# Binder variants against a flavodoxin-like domain-containing protein

The target is a flavodoxin-like domain-containing protein.

Target sequence: MDNNEKTFCTGGVKLAPPKAIPSHVESLSLGPKVLVVYESLSGNTKTFVDFIVKAYPNVNFIIKNTKDDLTNLEEYDKIIIGTYTWSNGKIPKNIKSFVISNRDVLINKPVLLFGSGITIYTHFCGALDNIQIILEKDIPKIKFELTFIPEEHKEDLEMFNNFIKE

Starting minibinder: GEQDFIDELEDLRENEEEMKAGMRQVRRKVKRMIRQGDPKARALLALLEHVHRKMMRGIPRARRQTQRELAEARRRRALGLN

Folding the sequences together gives this model.
Amino acid sequence: MDNNEKTFCTGGVKLAPPKAIPSHVESLSLGPKVLVVYESLSGNTKTFVDFIVKAYPNVNFIIKNTKDDLTNLEEYDKIIIGTYTWSNGKIPKNIKSFVISNRDVLINKPVLLFGSGITIYTHFCGALDNIQIILEKDIPKIKFELTFIPEEHKEDLEMFNNFIKE
Amino acid sequence: GEQDFIDELEDLRENEEEMKAGMRQVRRKVKRMIRQGDPKARALLALLEHVHRKMMRGIPRARRQTQRELAEARRRRALGLN
């Protein structure tokens, strides 16, 4: 009884199923190792993480928050930092401590920032701008309002795609 | 570690009132926009209130979770378990 294993598709050959069907993001050391460190208070910042994990299933994302073990950043090829913003652009204390404590490593690695905020606030996603000041380099930043909606952020997603592929 | 939990509790305490005050200011601004006839201001207010409510619920949840983790960390240290 054959039902769907004989599908021969354009651009693909299915003589046998791929051996490495990934069960999750950690598909065995073959790609760059990408650390995602984030904090989310209301769930809004998390929506970006949920999106990239689903959109890039073959990327080796390691997802942590600031209370996890973060003592060996040199093992990661790329670092992504996500945060919400307190009043007046303030960085949440544990994110700020993480950035300061690891500044020497972070200045020498590819870094991308993301965060959620509200544009009518004077310091829209100001925590990201303040992290960039601490690291003293240009860092790609993805600022979104409320929930991350990919269709509203096409340029940001092109930037993210370039960050991941480079 | 134990200090990360202490730092989070301090951060939540220090910023909760500032976020409430900030939301009061934003609420006033958007209500003025409603009075001035801005066609999208009512939807904006509803969205802002929704997000603010989520943050205000998130703070006590984060506080309780962090207090539990701190108490456990202190208990383990007192027992020499690390």

All structures and binding effects here are computed predictions that experiments would have to confirm.

## M to S at position 19, I to V at position 59

Problem: The starting design is the first reference. Its M19 rests against target W86 and S87, and its I59 against target L41 and W86. What happens with serine at 19 and valine at 59?

Solution: Predicted binding is weaker, and the complex cannot be modelled reliably. Both mutations shorten side chains around target W86, so lost packing is a plausible cause, though either could be responsible.

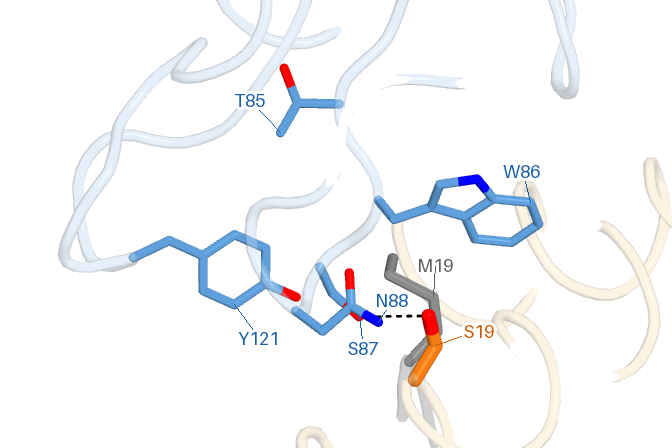
M to S at position 19, with the old side chain gray, the new one orange, and target residues including W86 and S87 blue. Here and below, any dashes link polar atoms that lie close in one sampled model; the discussion ignores those that don't recur across predictions.

## L to Q at position 47

Problem: Binder L47 only grazes target L146. How does polar glutamine fare here?

Solution: The variant scores about level with the reference and is not kept. Q47 lies against target L146, suggesting that this contact does not require leucine.

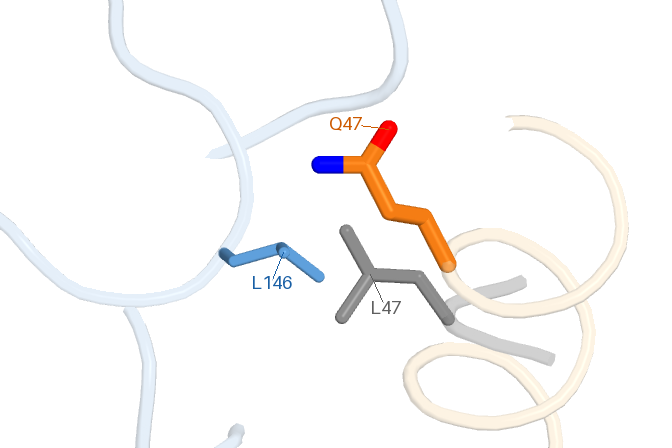
L to Q at position 47, beside target L146.

## D to V at position 11, L to V at position 47

Problem: Binder D11 nestles against target W86, P92 and K93, hydrogen bonding to W86 and the K93 backbone. Binder L47 skims target L146. What if both become valine?

Solution: The pair is predicted to be strongly deleterious, and no dependable binding geometry emerges. Valine's side chain cannot form aspartate's hydrogen bonds, making position 11 the likelier cause.

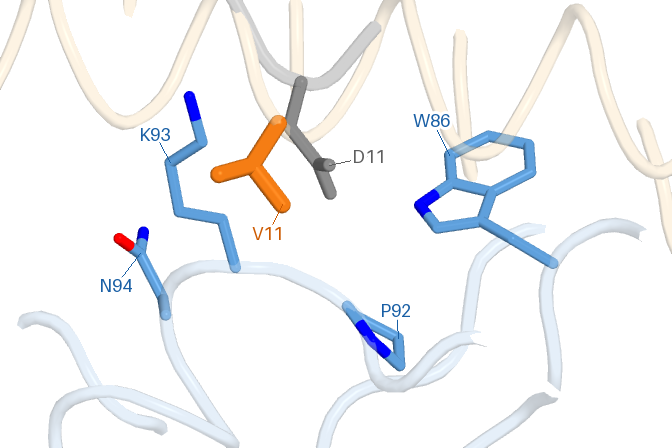
D to V at position 11, overlaid on the reference pose near target W86, P92 and K93.

## N to M at position 15

Problem: Binder N15 lies against target W86 and hydrogen bonds to target K90. What does methionine do in its place?

Solution: This variant scores far below the reference, and its placement on the target is uncertain. The site probably needs a compact polar group that can accept a hydrogen bond from lysine.

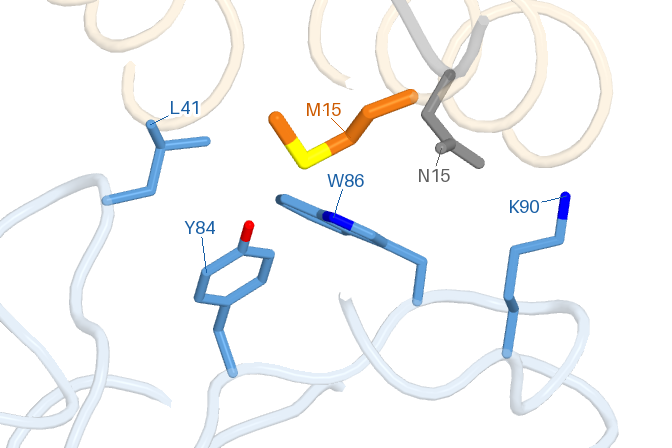
N to M at position 15, near target W86 and K90.

## D to W at position 7

Problem: Binder D7 contacts target K93. How does a much larger tryptophan compare?

Solution: The mutation is predicted to be neutral, so the reference stays. W7 meets target S97 instead, perhaps trading one modest contact for another.

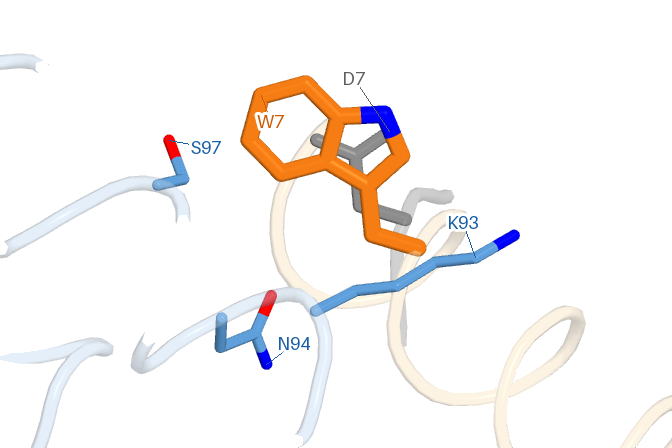
D to W at position 7, with target K93, N94 and S97.

## L to Q at position 12, M to R at position 33

Problem: Binder L12 sits against target W86, while binder M33 has no consistent partner on the target. What follows from glutamine at 12 and arginine at 33?

Solution: Predicted binding is much weaker, with no trustworthy model of the complex. Glutamine may cover the tryptophan ring less well than nonpolar leucine, although an effect of R33 on the binder's fold cannot be excluded.

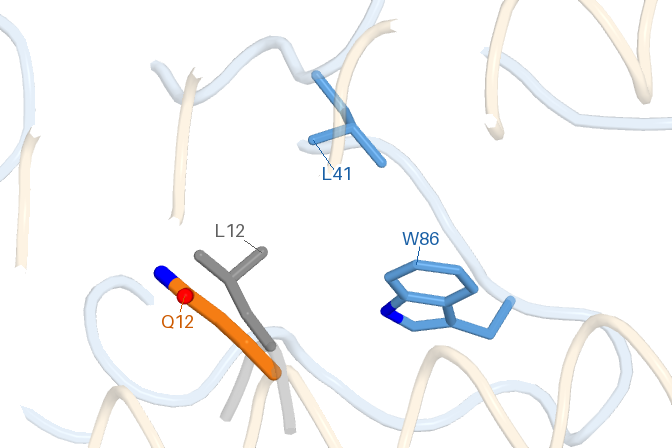
L to Q at position 12, beside target L41 and W86.

## V to E at position 51

Problem: Binder V51 touches target I118 and L146. What is the effect of glutamate here?

Solution: Predicted binding is much stronger, and this variant becomes the reference. E51 hydrogen bonds to target N44 while still touching L146. Glutamate probably fits better than branched valine because its flexible stem can pack while its tip reaches a polar partner. Contacts also shift elsewhere, with binder E8 gaining a hydrogen bond to target N94.

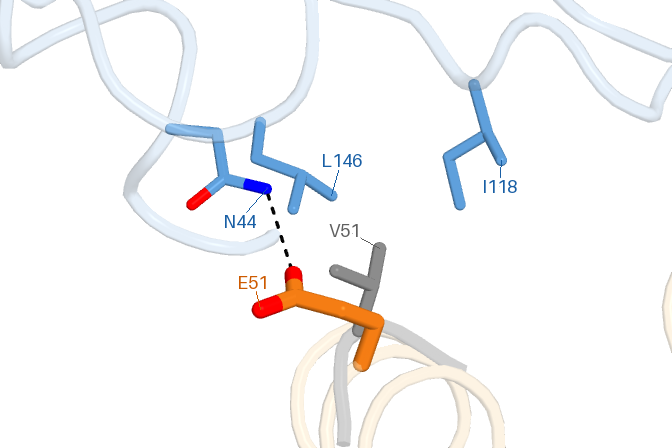
V to E at position 51, among target N44, I118 and L146.

## D to E at position 11, L to I at position 48

Problem: Binder D11 hydrogen bonds to target W86 and the K93 backbone, and binder L48 leans on target I118 and I120. How do glutamate at 11 and isoleucine at 48 perform?

Solution: Together they score far below the reference. E11 still touches target K93 but loses the hydrogen bonds, and I48 hardly reaches its partners. Charge and hydrophobicity are conserved, so length or branching probably matters at one or both sites.

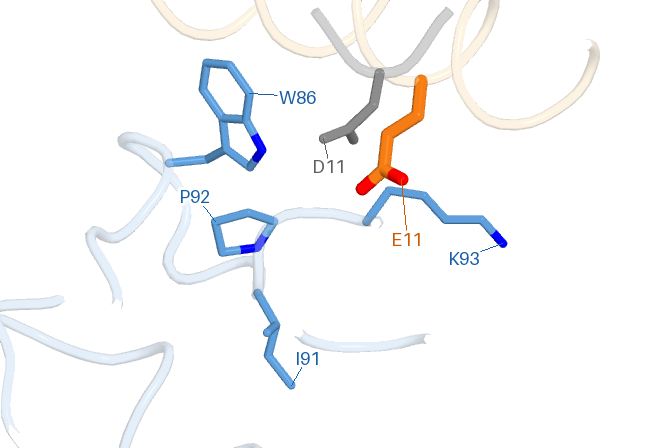
D to E at position 11, near target W86, P92 and K93.

## D to H at position 7, Q to M at position 65

Problem: Binder D7 contacts target K93, and binder Q65 contacts target K67. What happens with histidine at 7 and methionine at 65?

Solution: The combination is predicted to be strongly deleterious. H7 keeps only faint contact with target K93, while M65 stays against K67. These small changes do not explain so large a drop.

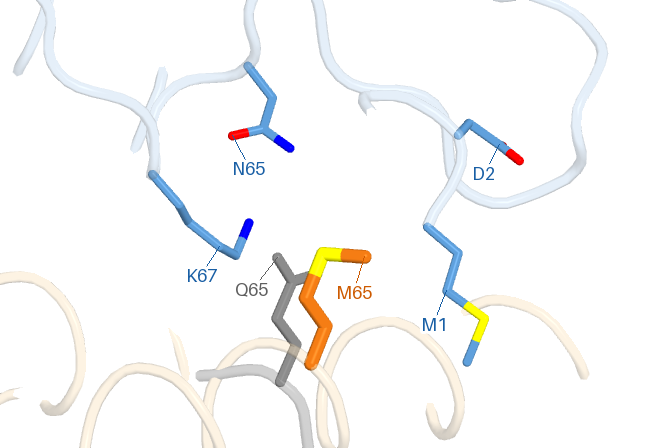
Q to M at position 65, near target N65 and K67.

## N to F at position 15

Problem: Binder N15 still touches target W86 and hydrogen bonds to K90. How does aromatic phenylalanine fare beside the tryptophan?

Solution: Predicted binding is much weaker, and the binder cannot be placed with confidence. As with methionine, the likely trouble is extra bulk without a hydrogen-bonding group.

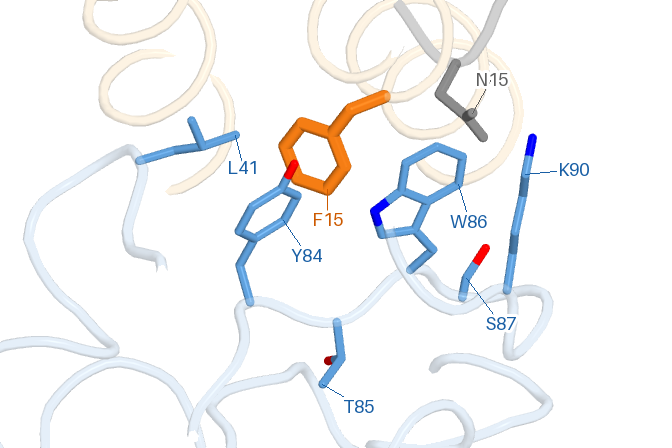
N to F at position 15, with target Y84, W86 and K90.

## E to G at position 18, A to R at position 62

Problem: Binder E18 forms a salt bridge with target K90, and binder A62 just brushes target L41. What is the net effect of glycine at 18 and arginine at 62?

Solution: The variant scores above the reference and replaces it. R62 forms a salt bridge with target E39, hydrogen bonds to the S40 backbone and lies along L41, though it also approaches the like-charged K67. G18 loses the bridge and only skims target S87. Arginine's contacts probably outweigh these costs, but neither mutation is tested alone.

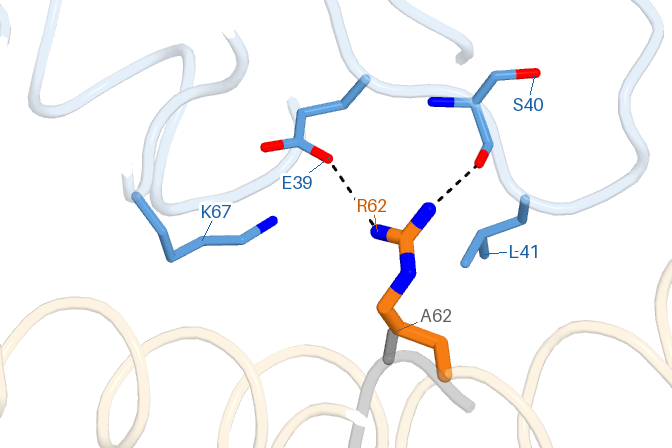
A to R at position 62, among target E39, S40, L41 and K67.

## D to H at position 4, E to A at position 51

Problem: Binder D4 touches target K67 and, through its own backbone, hydrogen bonds to target N94. Binder E51 hydrogen bonds to target N44 and contacts I118 and L146. What do histidine at 4 and alanine at 51 change?

Solution: Predicted binding is essentially unchanged, and the reference stands. H4 lies against target T66, K67 and N94, adding hydrogen bonds to N94 and the T66 backbone. A51 retains only target I118. Gains at 4 may offset losses at 51, or part of glutamate's earlier advantage may come from simply removing valine.

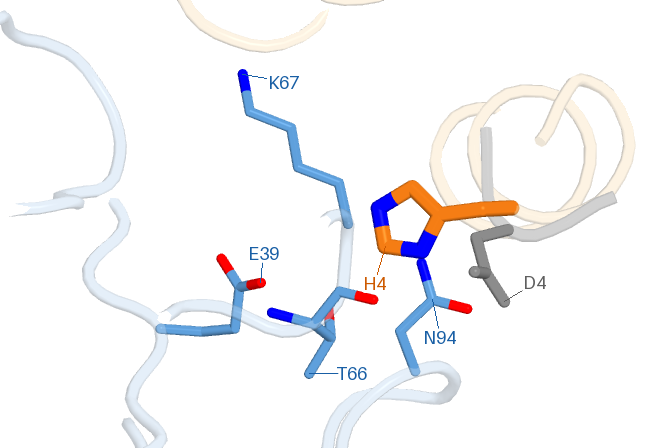
D to H at position 4, beside target T66, K67 and N94.

## K to E at position 54, G to W at position 58

Problem: Binder K54 contacts target S42 and hydrogen bonds to N44, while binder G58 scarcely reaches target L41. What results from glutamate at 54 and tryptophan at 58?

Solution: The variant scores far below the reference. E54 has no lasting target contact, and W58 settles against target S42. The lost hydrogen bond, the charge reversal near binder E51 or crowding by tryptophan could each contribute.

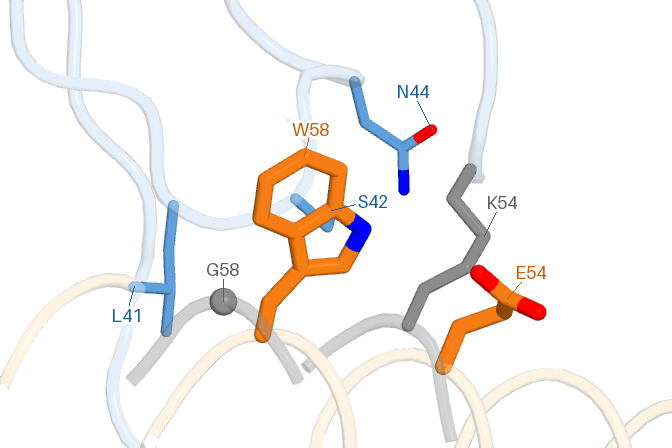
G to W at position 58 and K to E at position 54, with target L41, S42 and N44.

## E to L at position 8

Problem: Binder E8 forms a salt bridge with target K67 but also sits near the negative target E39. How does uncharged leucine compare?

Solution: The mutation is predicted to be deleterious. L8 makes only glancing contact with target N94. Losing the bridge apparently costs more than relieving the repulsion gains, even though binder E69 now pairs with target K67.

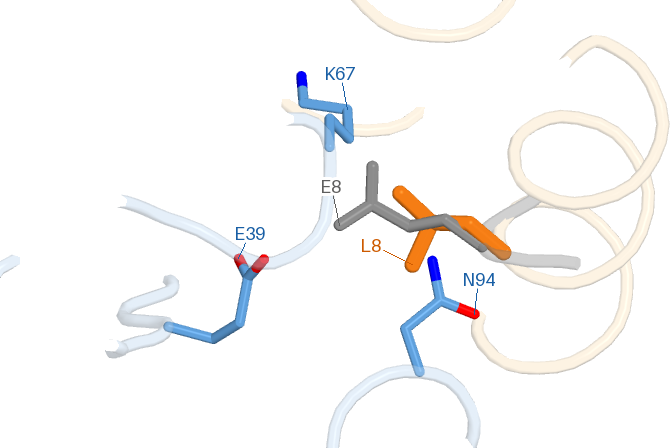
E to L at position 8, near target E39, K67 and N94.

## G to E at position 22, M to F at position 23

Problem: Binder G22 and M23 each make marginal contact with target Y121. What happens with glutamate at 22 and phenylalanine at 23?

Solution: The pair is predicted to be beneficial and is carried into a new reference. E22 rests against target S87 and Y121 and hydrogen bonds to the N88 backbone, while F23 remains marginal. Reaching this target loop from position 22 is the likelier source of the gain, and replacing glycine may also steady the helix, but the two effects are not separated.

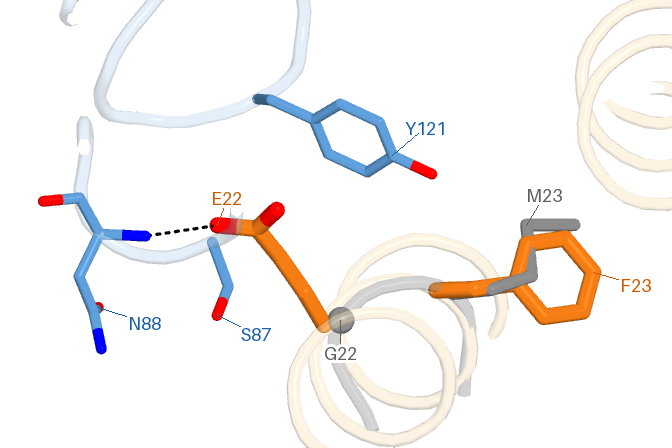
G to E at position 22 and M to F at position 23, with target S87, N88 and Y121.

## F to N at position 5, N to F at position 15

Problem: Binder F5 lies against target K67, and binder N15 engages target W86 and K90. What if the two binder residues trade places?

Solution: Predicted binding is much weaker. N5 hydrogen bonds to target K67, and F15 contacts target L41, Y84 and W86. However, the hydrogen bond to target K90 disappears, as does the one between binder D11 and target W86. Phenylalanine probably disrupts this polar network, consistent with its result alone, though N5 may contribute.

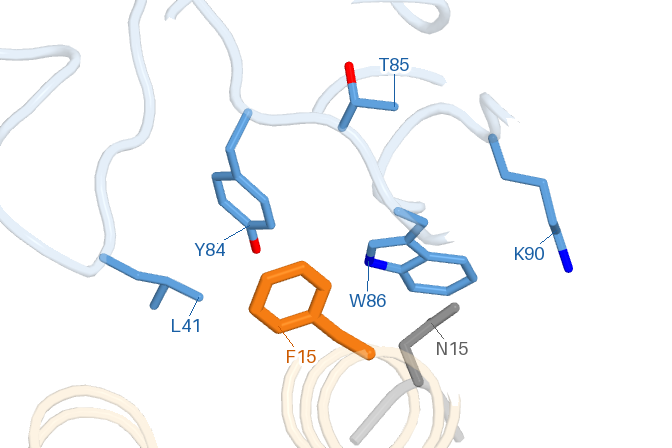
N to F at position 15, among target L41, Y84, W86 and K90.

## The final design

The best design scores far above the start. It carries E to G at position 18, G to E at position 22, M to F at position 23, V to E at position 51 and A to R at position 62.

Final sequence: GEQDFIDELEDLRENEEGMKAEFRQVRRKVKRMIRQGDPKARALLALLEHEHRKMMRGIPRRRRQTQRELAEARRRRALGLN

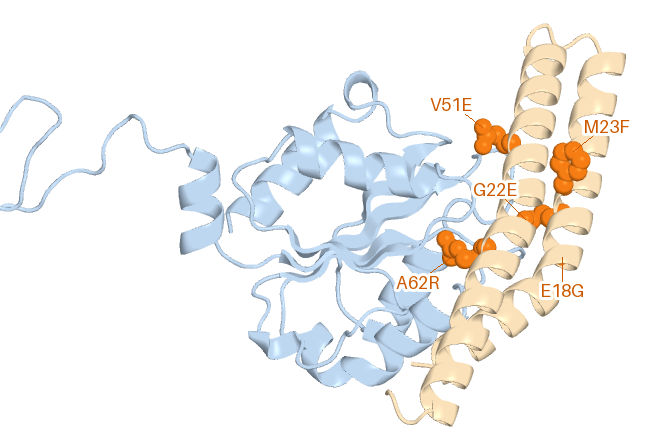
The final complex, with the target pale blue, the binder pale orange and side chains that differ from the start as orange spheres.

## What the target wants from a binder

On the binder's first helix, the predictions favor a close fit around target W86: short hydrogen-bonding side chains at 11 and 15, with nonpolar ones at 12 and 19. They also favor glutamate at 8 to pair with target K67, and probably at 22 to reach the target N88 backbone.

On the second helix, they favor long side chains with polar tips: E51 and K54 for target N44, and R62 for target E39 and S40. Binder L48 and I59 supply nonpolar packing. The evidence is clearest at 8, 15 and 51, where single mutations change predicted binding, while the other preferences are inferred from pairs.

Positions 7 and 47 tolerate tryptophan and glutamine, respectively. The predictions argue against bulky nonpolar residues at 15 and removing the charge at 8. Less directly, they discourage replacing binder D11, even with glutamate, and thinning the nonpolar cover around target W86.